# Side-chain requirements for a nanobody against ribosome-binding factor A

Target, ribosome-binding factor A from Chloroflexota: MQASRRTERVNVLLRQKLSEIIAQEMKDPRLAHIITIVHVGISRDLRHAKVFTSVLGGPEESNAAVETLNAASGFLRRELTTRVSLKTIPFLSFILDNSIEEGTYILRKITEVGSKDSSEDTSDEQ

Starting nanobody: DVQLQESGGGLVQAGGSLRLSCAASGSSVLGFSAGWWRQAPGKEREFVARIRLAILTDLADSVKGRFTISIDSAENTLALQMNRLKPEDTAVYYCFAYLGSDYWGQGTQVTVSS

This is the structural model for those sequences.
């Protein structure tokens, strides 16, 4: 209810550009299957953006990935400055998105790929 | 600016274990792409282990099954658990991280005696 049409256009732009930055910087094709930016919610003053992120993984891996993205938020914000024409680039906070439908699919997929306990030996690269 | 500091190196008997740690000063970039490389005397630096976005891990064939790489997000540290160490693992181990730029630690010596 609180987002204006102007902020919603910014939200869509940020989602698109952040997704591109992360994909380009990691250069790992496996990443496209694991990390998805679902939605961006920018504050009314345009200074802060919540970045809702879906992670294909168990709870520990998902939390670690989001914490990693938050630790890299300064770098990601700097990369945005060259890719968007906004007067002010928001500070970023990455939040794990646990949408029921997407979360259910993600959990099923992670269980299929392997368990963290039994696959501490990751001799297989898949 | 990011600086990486390794710890946990030392002397250990063959068959033993060591755990290396790497901490970044300031904001942590370790989870984006971070890992361990090593250099033995008279040899080129070689890849040991890498983790990307705290999820995707790769290990050199020579250490698979013996070494495990992990990130402690709460402490912003990268770890390398080294088990069943062999004299051939003797080297200086370097922490490496990438976030737009390459960052290298100063290295920590691991010596495995017979």
């Amino acid at each position: 209810m609180q987002a204006s049409r102007r902020t919603e256009r910014v939200n869509v732009l940020l989602r698109q550009k952040l997704s591109e930055i992360i994909a380009q910087e990691m250069k790992d094709p496996r990443l496209a299957h694991i990390i998805t930016i679902v939605h961006v919610g920018i504050s009314r003053d345009l200074r802060h953006a919540k970045v809702f992120t879906s992670v294909l993984g168990g709870p520990e891996e998902s939390n670690a990935a989001v914490e990693t993205l938050n630790a890299a938020s300064g770098f990601l914000r700097r990369e945005l400055t060259t890719r968007v024409s906004l007067k002010t680039i928001p500070f970023l906070s990455f939040i794990l998105d646990n949408s029921i439908e997407e979360g259910t699919y993600i959990l099923r997929k992670i269980t299929e790929v392997g368990s963290k306990d039994s696959s501490e030996d990751t001799s297989d690269e898949q | 600016d990011v600086q990486l500091q390794e710890s946990g190196g030392g002397l250990v008997q063959a068959g033993g274990s060591l755990r290396l740690s790497c901490a970044a000063s300031g904001s942590s970039v370790l989870g984006f792409s971070a890992g361990w490389w090593r250099q033995a005397p008279g040899k080129e630096r070689e890849f040991v282990a890498r983790i990307r976005l705290a999820i995707l891990t790769d290990l050199a064939d020579s250490v698979k099954g013996r070494f495990t790489i992990s990130i402690d997000s709460a402490e912003n540290t990268l770890a390398l658990q080294m088990n069943r160490l062999k004299p051939e693992d003797t080297a200086v181990y370097y922490c490496f991280a990438y976030l737009g730029s390459d960052y290298w630690g100063q290295g920590t010596q691991v010596t495995v005696s017979s």

The site combines a nonpolar patch (target Met26, Leu31, Ile34, Ile35, Leu69, Ala72 and Phe75) with charged residues (target Glu25, Asp28 and Arg30). The binder meets it mainly through CDR2, with contributions from CDR1 and CDR3. All structures and binding effects described here are computed; none are measured.

Numbering is sequential along each chain. Each variant is built on and compared with the template, the best design at that point.

## Leu56→Ile

Leu56→Ile in CDR2 leaves predicted binding essentially unchanged and is not retained. Leucine lies against target Asp28, Arg30 and Ile34, while isoleucine trades Asp28 for Leu31. Either aliphatic shape appears to cover this surface adequately.

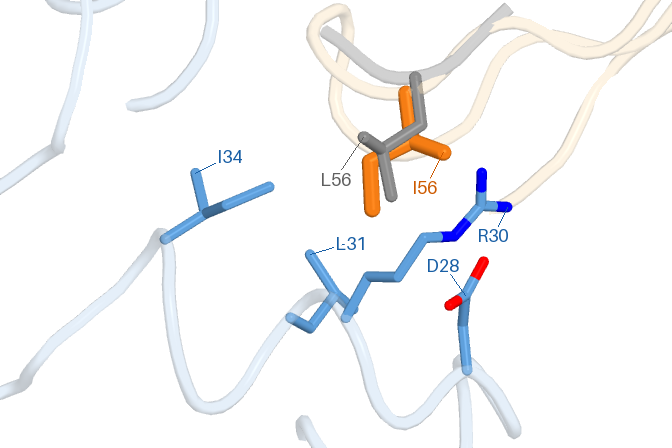
Leu56→Ile near target Asp28, Arg30, Leu31 and Ile34, with the old side chain gray, the new one orange and target residues blue. The close-ups each come from a single predicted structure, whose polar contacts are dashed; only those that persist from model to model count as bonds in the text.

## Phe32→Thr

Phe32→Thr in CDR1 is predicted to impair binding severely. The phenyl ring rests on target Met26, Ala72 and Phe75, whereas the threonine variant yields no reliable pose. A short, polar side chain probably cannot span this patch, and phenylalanine stays.

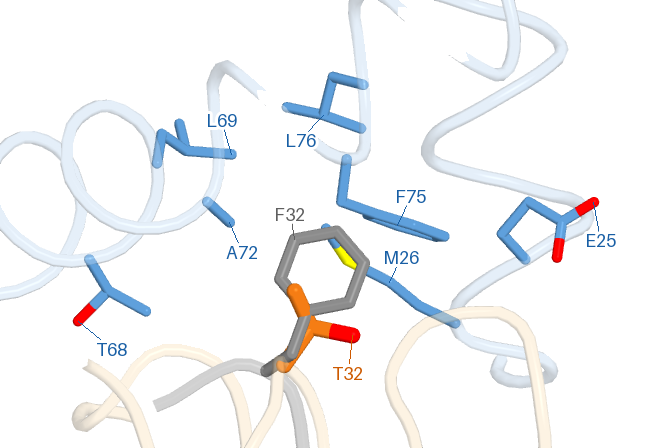
Phe32→Thr with target Met26, Ala72, Phe75 and neighboring residues.

## Arg52→Lys

With Arg52→Lys in CDR2, the design is far superior by the score and becomes the template. Arginine contacts target Met26 and forms a salt bridge with Asp28, but sits near the like charge of Arg30. Lysine keeps both favorable interactions, adds a hydrogen bond to the Met26 backbone and packs against Asp28. Its compact charged group seems to reach these partners while avoiding repulsion from Arg30.

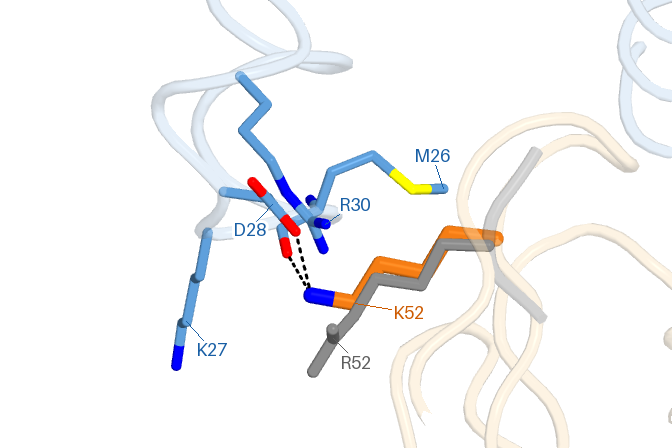
Arg52→Lys beside target Met26, Lys27, Asp28 and Arg30.

## Tyr98→Arg

Tyr98→Arg in CDR3 is about neutral by the score, so the template keeps tyrosine. The hydrogen bond to target Glu25 disappears, and arginine finds no stable partner despite its complementary charge. That bond may contribute little, or a new contact between binder Ile55 and target Glu61 may compensate.

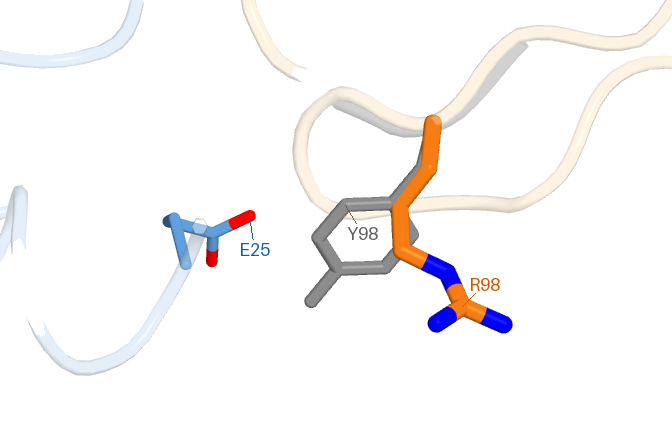
Tyr98→Arg and target Glu25.

## Leu99→Asp

Leu99→Asp in CDR3 brings a large predicted loss and is discarded. Leucine packs against target Phe75, which aspartate only grazes. A short carboxylate is likely a poor partner for this aromatic surface.

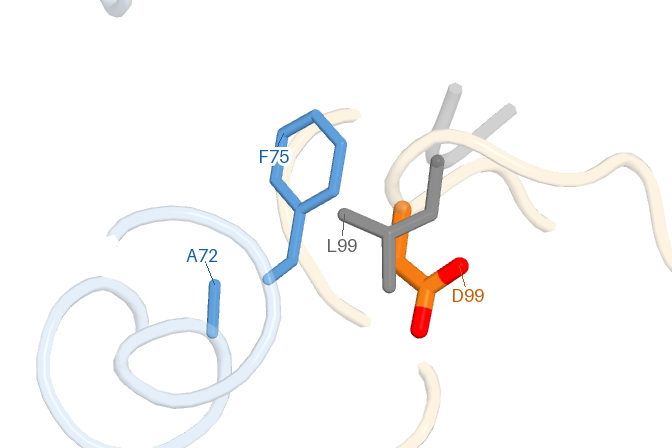
Leu99→Asp facing target Ala72 and Phe75.

## Leu99→Lys

Leu99→Lys is far inferior by the score, and leucine remains. Lysine preserves the contact with target Phe75 and also reaches Ala72, so lost contact is not the explanation. Together with the aspartate result, this suggests that charge of either sign is costly here.

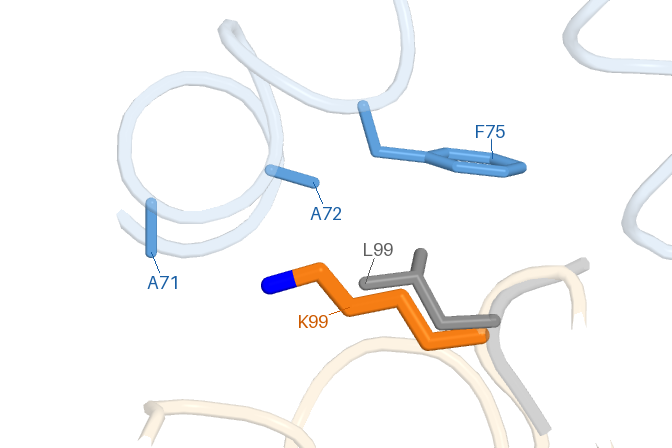
Leu99→Lys alongside target Ala71, Ala72 and Phe75.

## Leu56→Pro

Leu56→Pro is predicted to weaken binding greatly and is dropped. In this template leucine covers target Arg30, Leu31 and Ile34; with proline, no dependable pose emerges. Since isoleucine is tolerated earlier, proline's shorter reach or its constraint on the CDR2 backbone is a plausible cause.

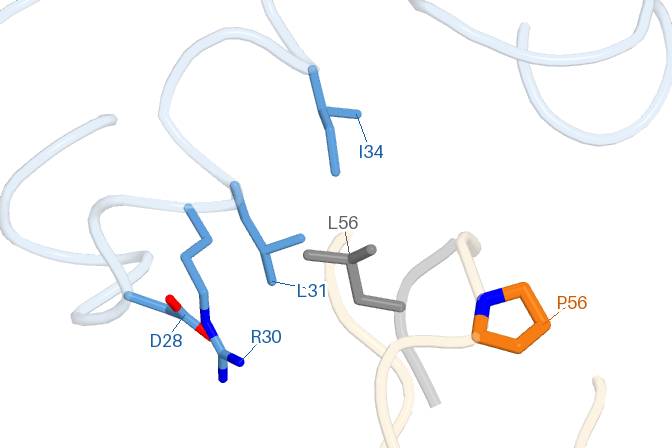
Leu56→Pro near target Asp28, Arg30, Leu31 and Ile34.

## Lys52→Ala

A large predicted loss follows Lys52→Ala, so lysine is kept. Alanine gives up the salt bridge to target Asp28 and the hydrogen bond to the Met26 backbone, merely brushing Met26 and Leu31. Binder Arg50 pairs with Asp28 instead, but also approaches target Arg30. As with Arg52, an arginine in this region seems to bring repulsion along with attraction.

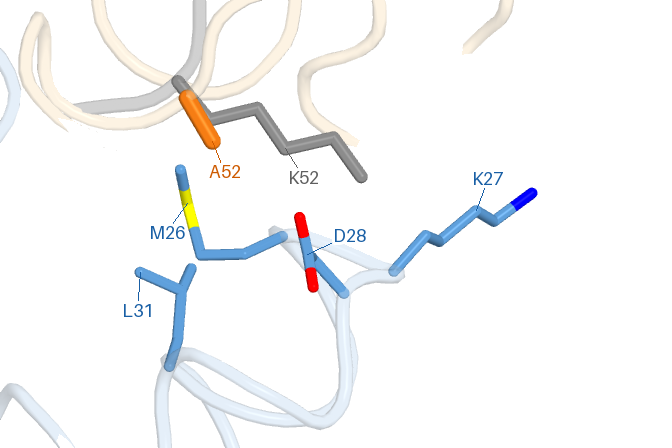
Lys52→Ala with target Met26, Lys27, Asp28 and Leu31.

## Ser33→Lys

Ser33→Lys in CDR1 is predicted to improve binding and enters the template. Serine has no lasting contact, whereas lysine hydrogen-bonds to the backbone of target Glu25 and lies against Met26. Its length probably brings a donor within reach of that backbone.

CDR2 contacts also shift, which may contribute. Binder Thr57 gains a backbone hydrogen bond to target Arg30, and Ile55 reaches target Ile35 and Glu61, while Leu53 loses target Leu31 and Thr68.

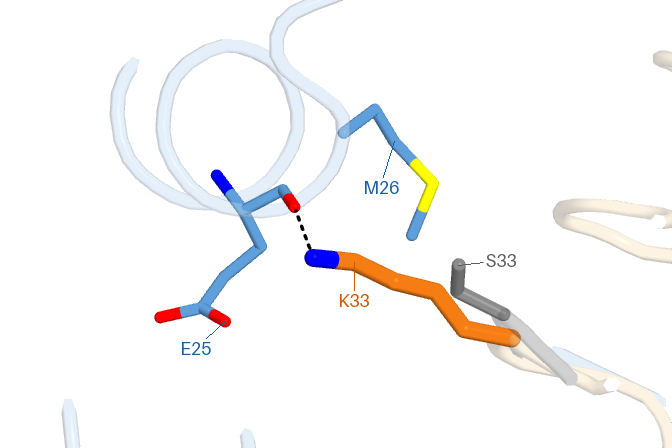
Ser33→Lys beside target Glu25 and Met26.

## Ser28→Pro and Tyr98→Arg

Together, Ser28→Pro in CDR1 and Tyr98→Arg in CDR3 give a predicted gain, and both are carried forward. Binder Ser28 skims target Ala71; proline makes no persistent contact, but the adjacent Val29 now packs on Ala71. Arg98 gives up tyrosine's hydrogen bond and packing with target Glu25 and scarcely contacts it.

These contacts do not readily explain the gain. Proline may favor a useful CDR1 conformation, as Tyr98→Arg alone is neutral on an earlier template, but no variant isolates its effect.

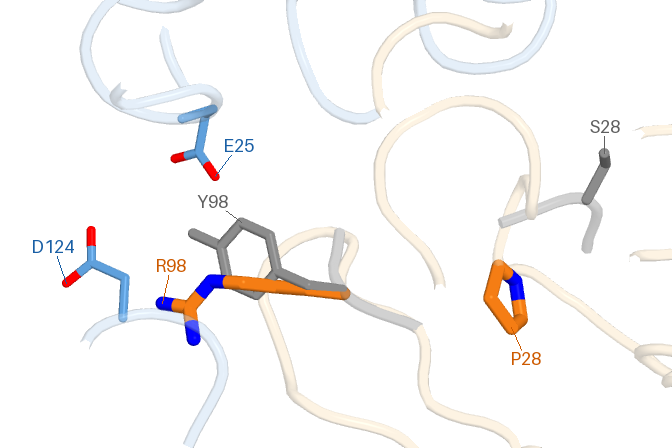
Ser28→Pro and Tyr98→Arg, with the old binder laid onto the new pose and target Glu25 and Asp124 drawn.

## Leu53→Tyr

Leu53→Tyr in CDR2 proves far inferior by the score and is not adopted. Leucine sits among target Met26, Ile35 and Leu69. Tyrosine keeps these contacts, adds Ile22 and Leu31, and hydrogen-bonds to the Ile22 backbone. However, binder Lys33 and Lys52 both lose their hydrogen bonds to the target backbone. The larger ring may displace the loops enough to outweigh its own added contacts.

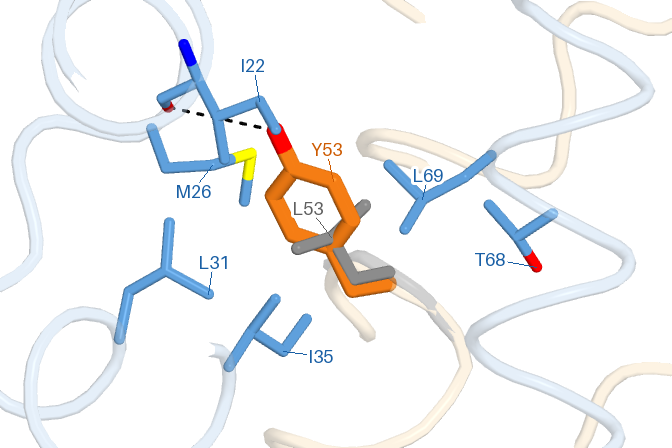
Leu53→Tyr among target Ile22, Met26, Leu31, Ile35, Thr68 and Leu69.

## Arg98→Pro

Arg98→Pro is predicted to impair binding, and arginine stays. Only a marginal contact with target Glu25 is lost, which hardly accounts for the result. Because tyrosine and arginine both serve here, proline may be distorting the CDR3 backbone next to Leu99.

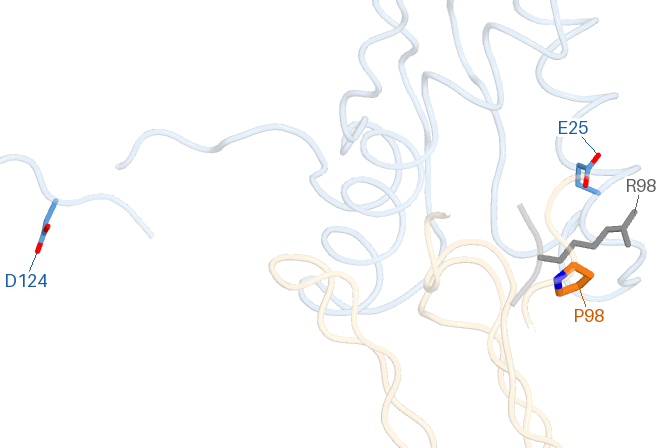
Arg98→Pro with target Glu25 and Asp124.

## Thr57→Arg

Thr57→Arg in CDR2 produces no clear predicted gain or loss, leaving the template unchanged. Both residues hydrogen-bond to target Arg30 through their backbone, which likely explains why the side chain matters little.

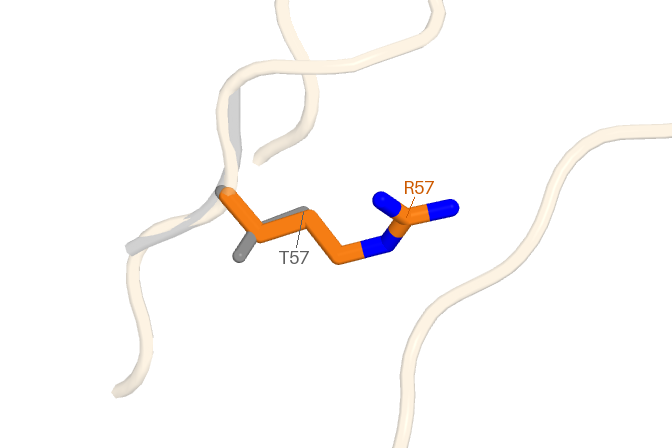
Thr57→Arg, with no target residue close enough to be drawn.

## Phe32→Tyr

The Phe32→Tyr variant is level with the template by the score and is not retained. Phenylalanine here contacts target Glu25, Met26, Ala72, Phe75 and Leu76. Tyrosine keeps all but Leu76 and adds a hydrogen bond to Glu25. Set against the threonine result, this points to the ring as the important feature, with no net benefit from the hydroxyl.

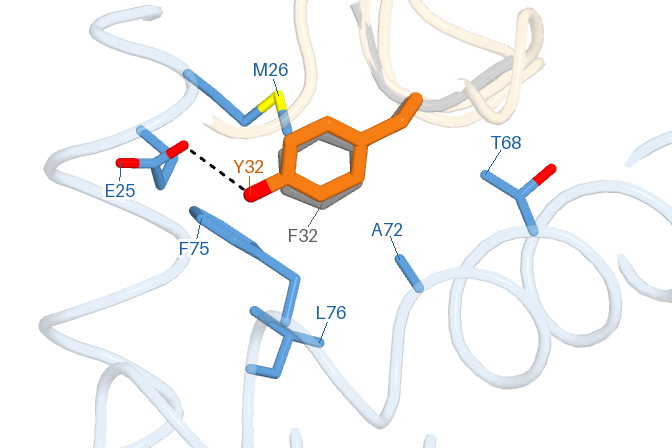
Phe32→Tyr against target Glu25, Met26, Thr68, Ala72, Phe75 and Leu76.

## Leu53→Pro

Leu53→Pro causes a large predicted loss, and leucine is retained. No trustworthy pose is obtained in place of the one that sets leucine against target Met26, Ile35 and Leu69. Proline probably underfills this space or bends CDR2, whereas tyrosine appears too bulky.

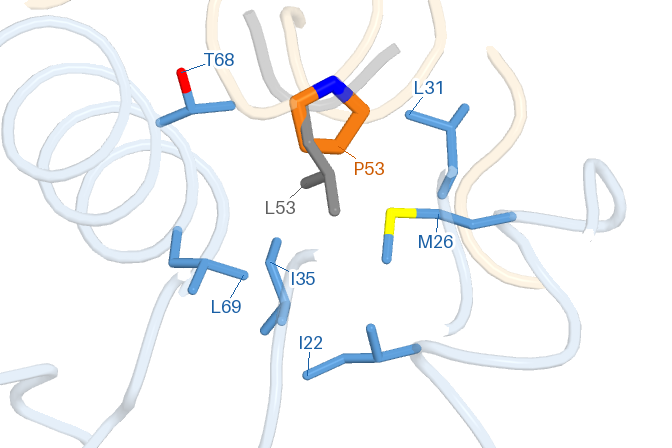
Leu53→Pro with target Met26, Ile35, Leu69 and surrounding residues.

## Val29→Ile and Gly100→Glu

Combining Val29→Ile in CDR1 with Gly100→Glu in CDR3 is predicted to impair binding sharply, and neither is kept. Ile29 lacks valine's contact with target Ala71. Gly100 lightly touches target Phe75, whereas Glu100 forms a backbone hydrogen bond to target Arg78. Binder Arg98 gains a salt bridge with target Glu25, but Leu99 loses Phe75. The lost nonpolar packing may outweigh the new polar bonds, although neither substitution can be blamed individually.

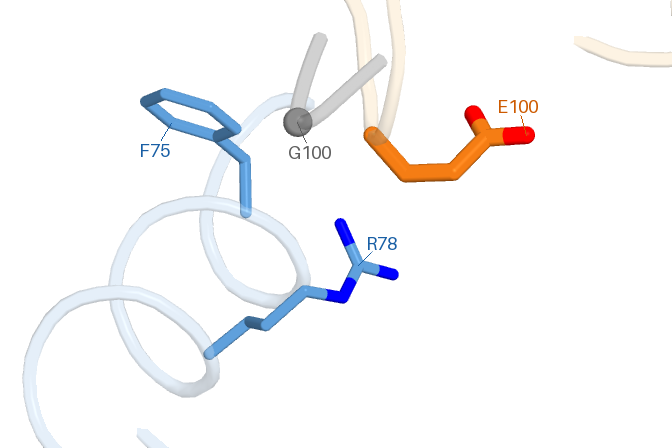
Gly100→Glu near target Phe75 and Arg78, with the old binder laid onto the new pose.

## Final design

The best design carries Ser28→Pro, Ser33→Lys, Arg52→Lys and Tyr98→Arg. It is far superior to the starting nanobody by the score, and its interface is predicted with confidence.

Final sequence: DVQLQESGGGLVQAGGSLRLSCAASGSPVLGFKAGWWRQAPGKEREFVARIKLAILTDLADSVKGRFTISIDSAENTLALQMNRLKPEDTAVYYCFARLGSDYWGQGTQVTVSS

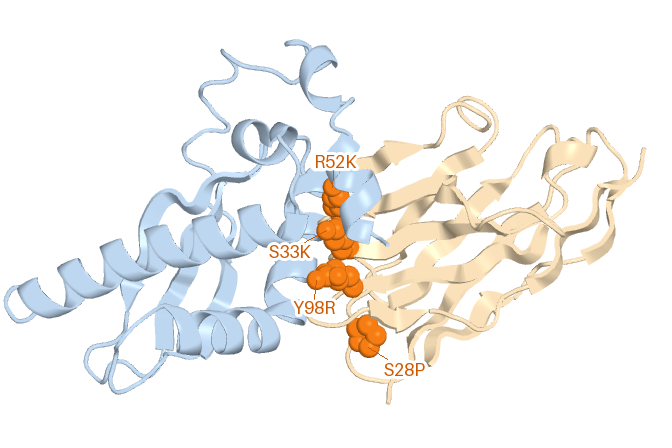
The final complex, with the target pale blue, the binder pale orange and side chains that differ from the start as orange spheres.

## What the predictions favor at this site

The predictions favor well-fitted nonpolar side chains at four binder positions. Position 32 calls for an aromatic ring over target Met26, Ala72 and Phe75. Leucine suits position 53, among target Met26, Ile35 and Leu69, and position 99, against target Phe75. Position 56 accepts leucine or isoleucine beside target Arg30 and Ile34.

Lysine is preferred at binder position 52, where it engages target Asp28 and the Met26 backbone, and at 33, where it reaches the target Glu25 backbone. Binder Asp58, which is never varied, pairs with target Arg30. Positions 57 and 98 allow more latitude, and Pro28 is supported only in combination with Arg98.

The models disfavor threonine at binder position 32, alanine or arginine at 52, tyrosine at 53, either charge at 99, proline at 53, 56 or 98, and Ile29 combined with Glu100. Additional contacts bring no predicted benefit in the variants that also disturb the lysine hydrogen bonds or the packing of Leu99 on target Phe75.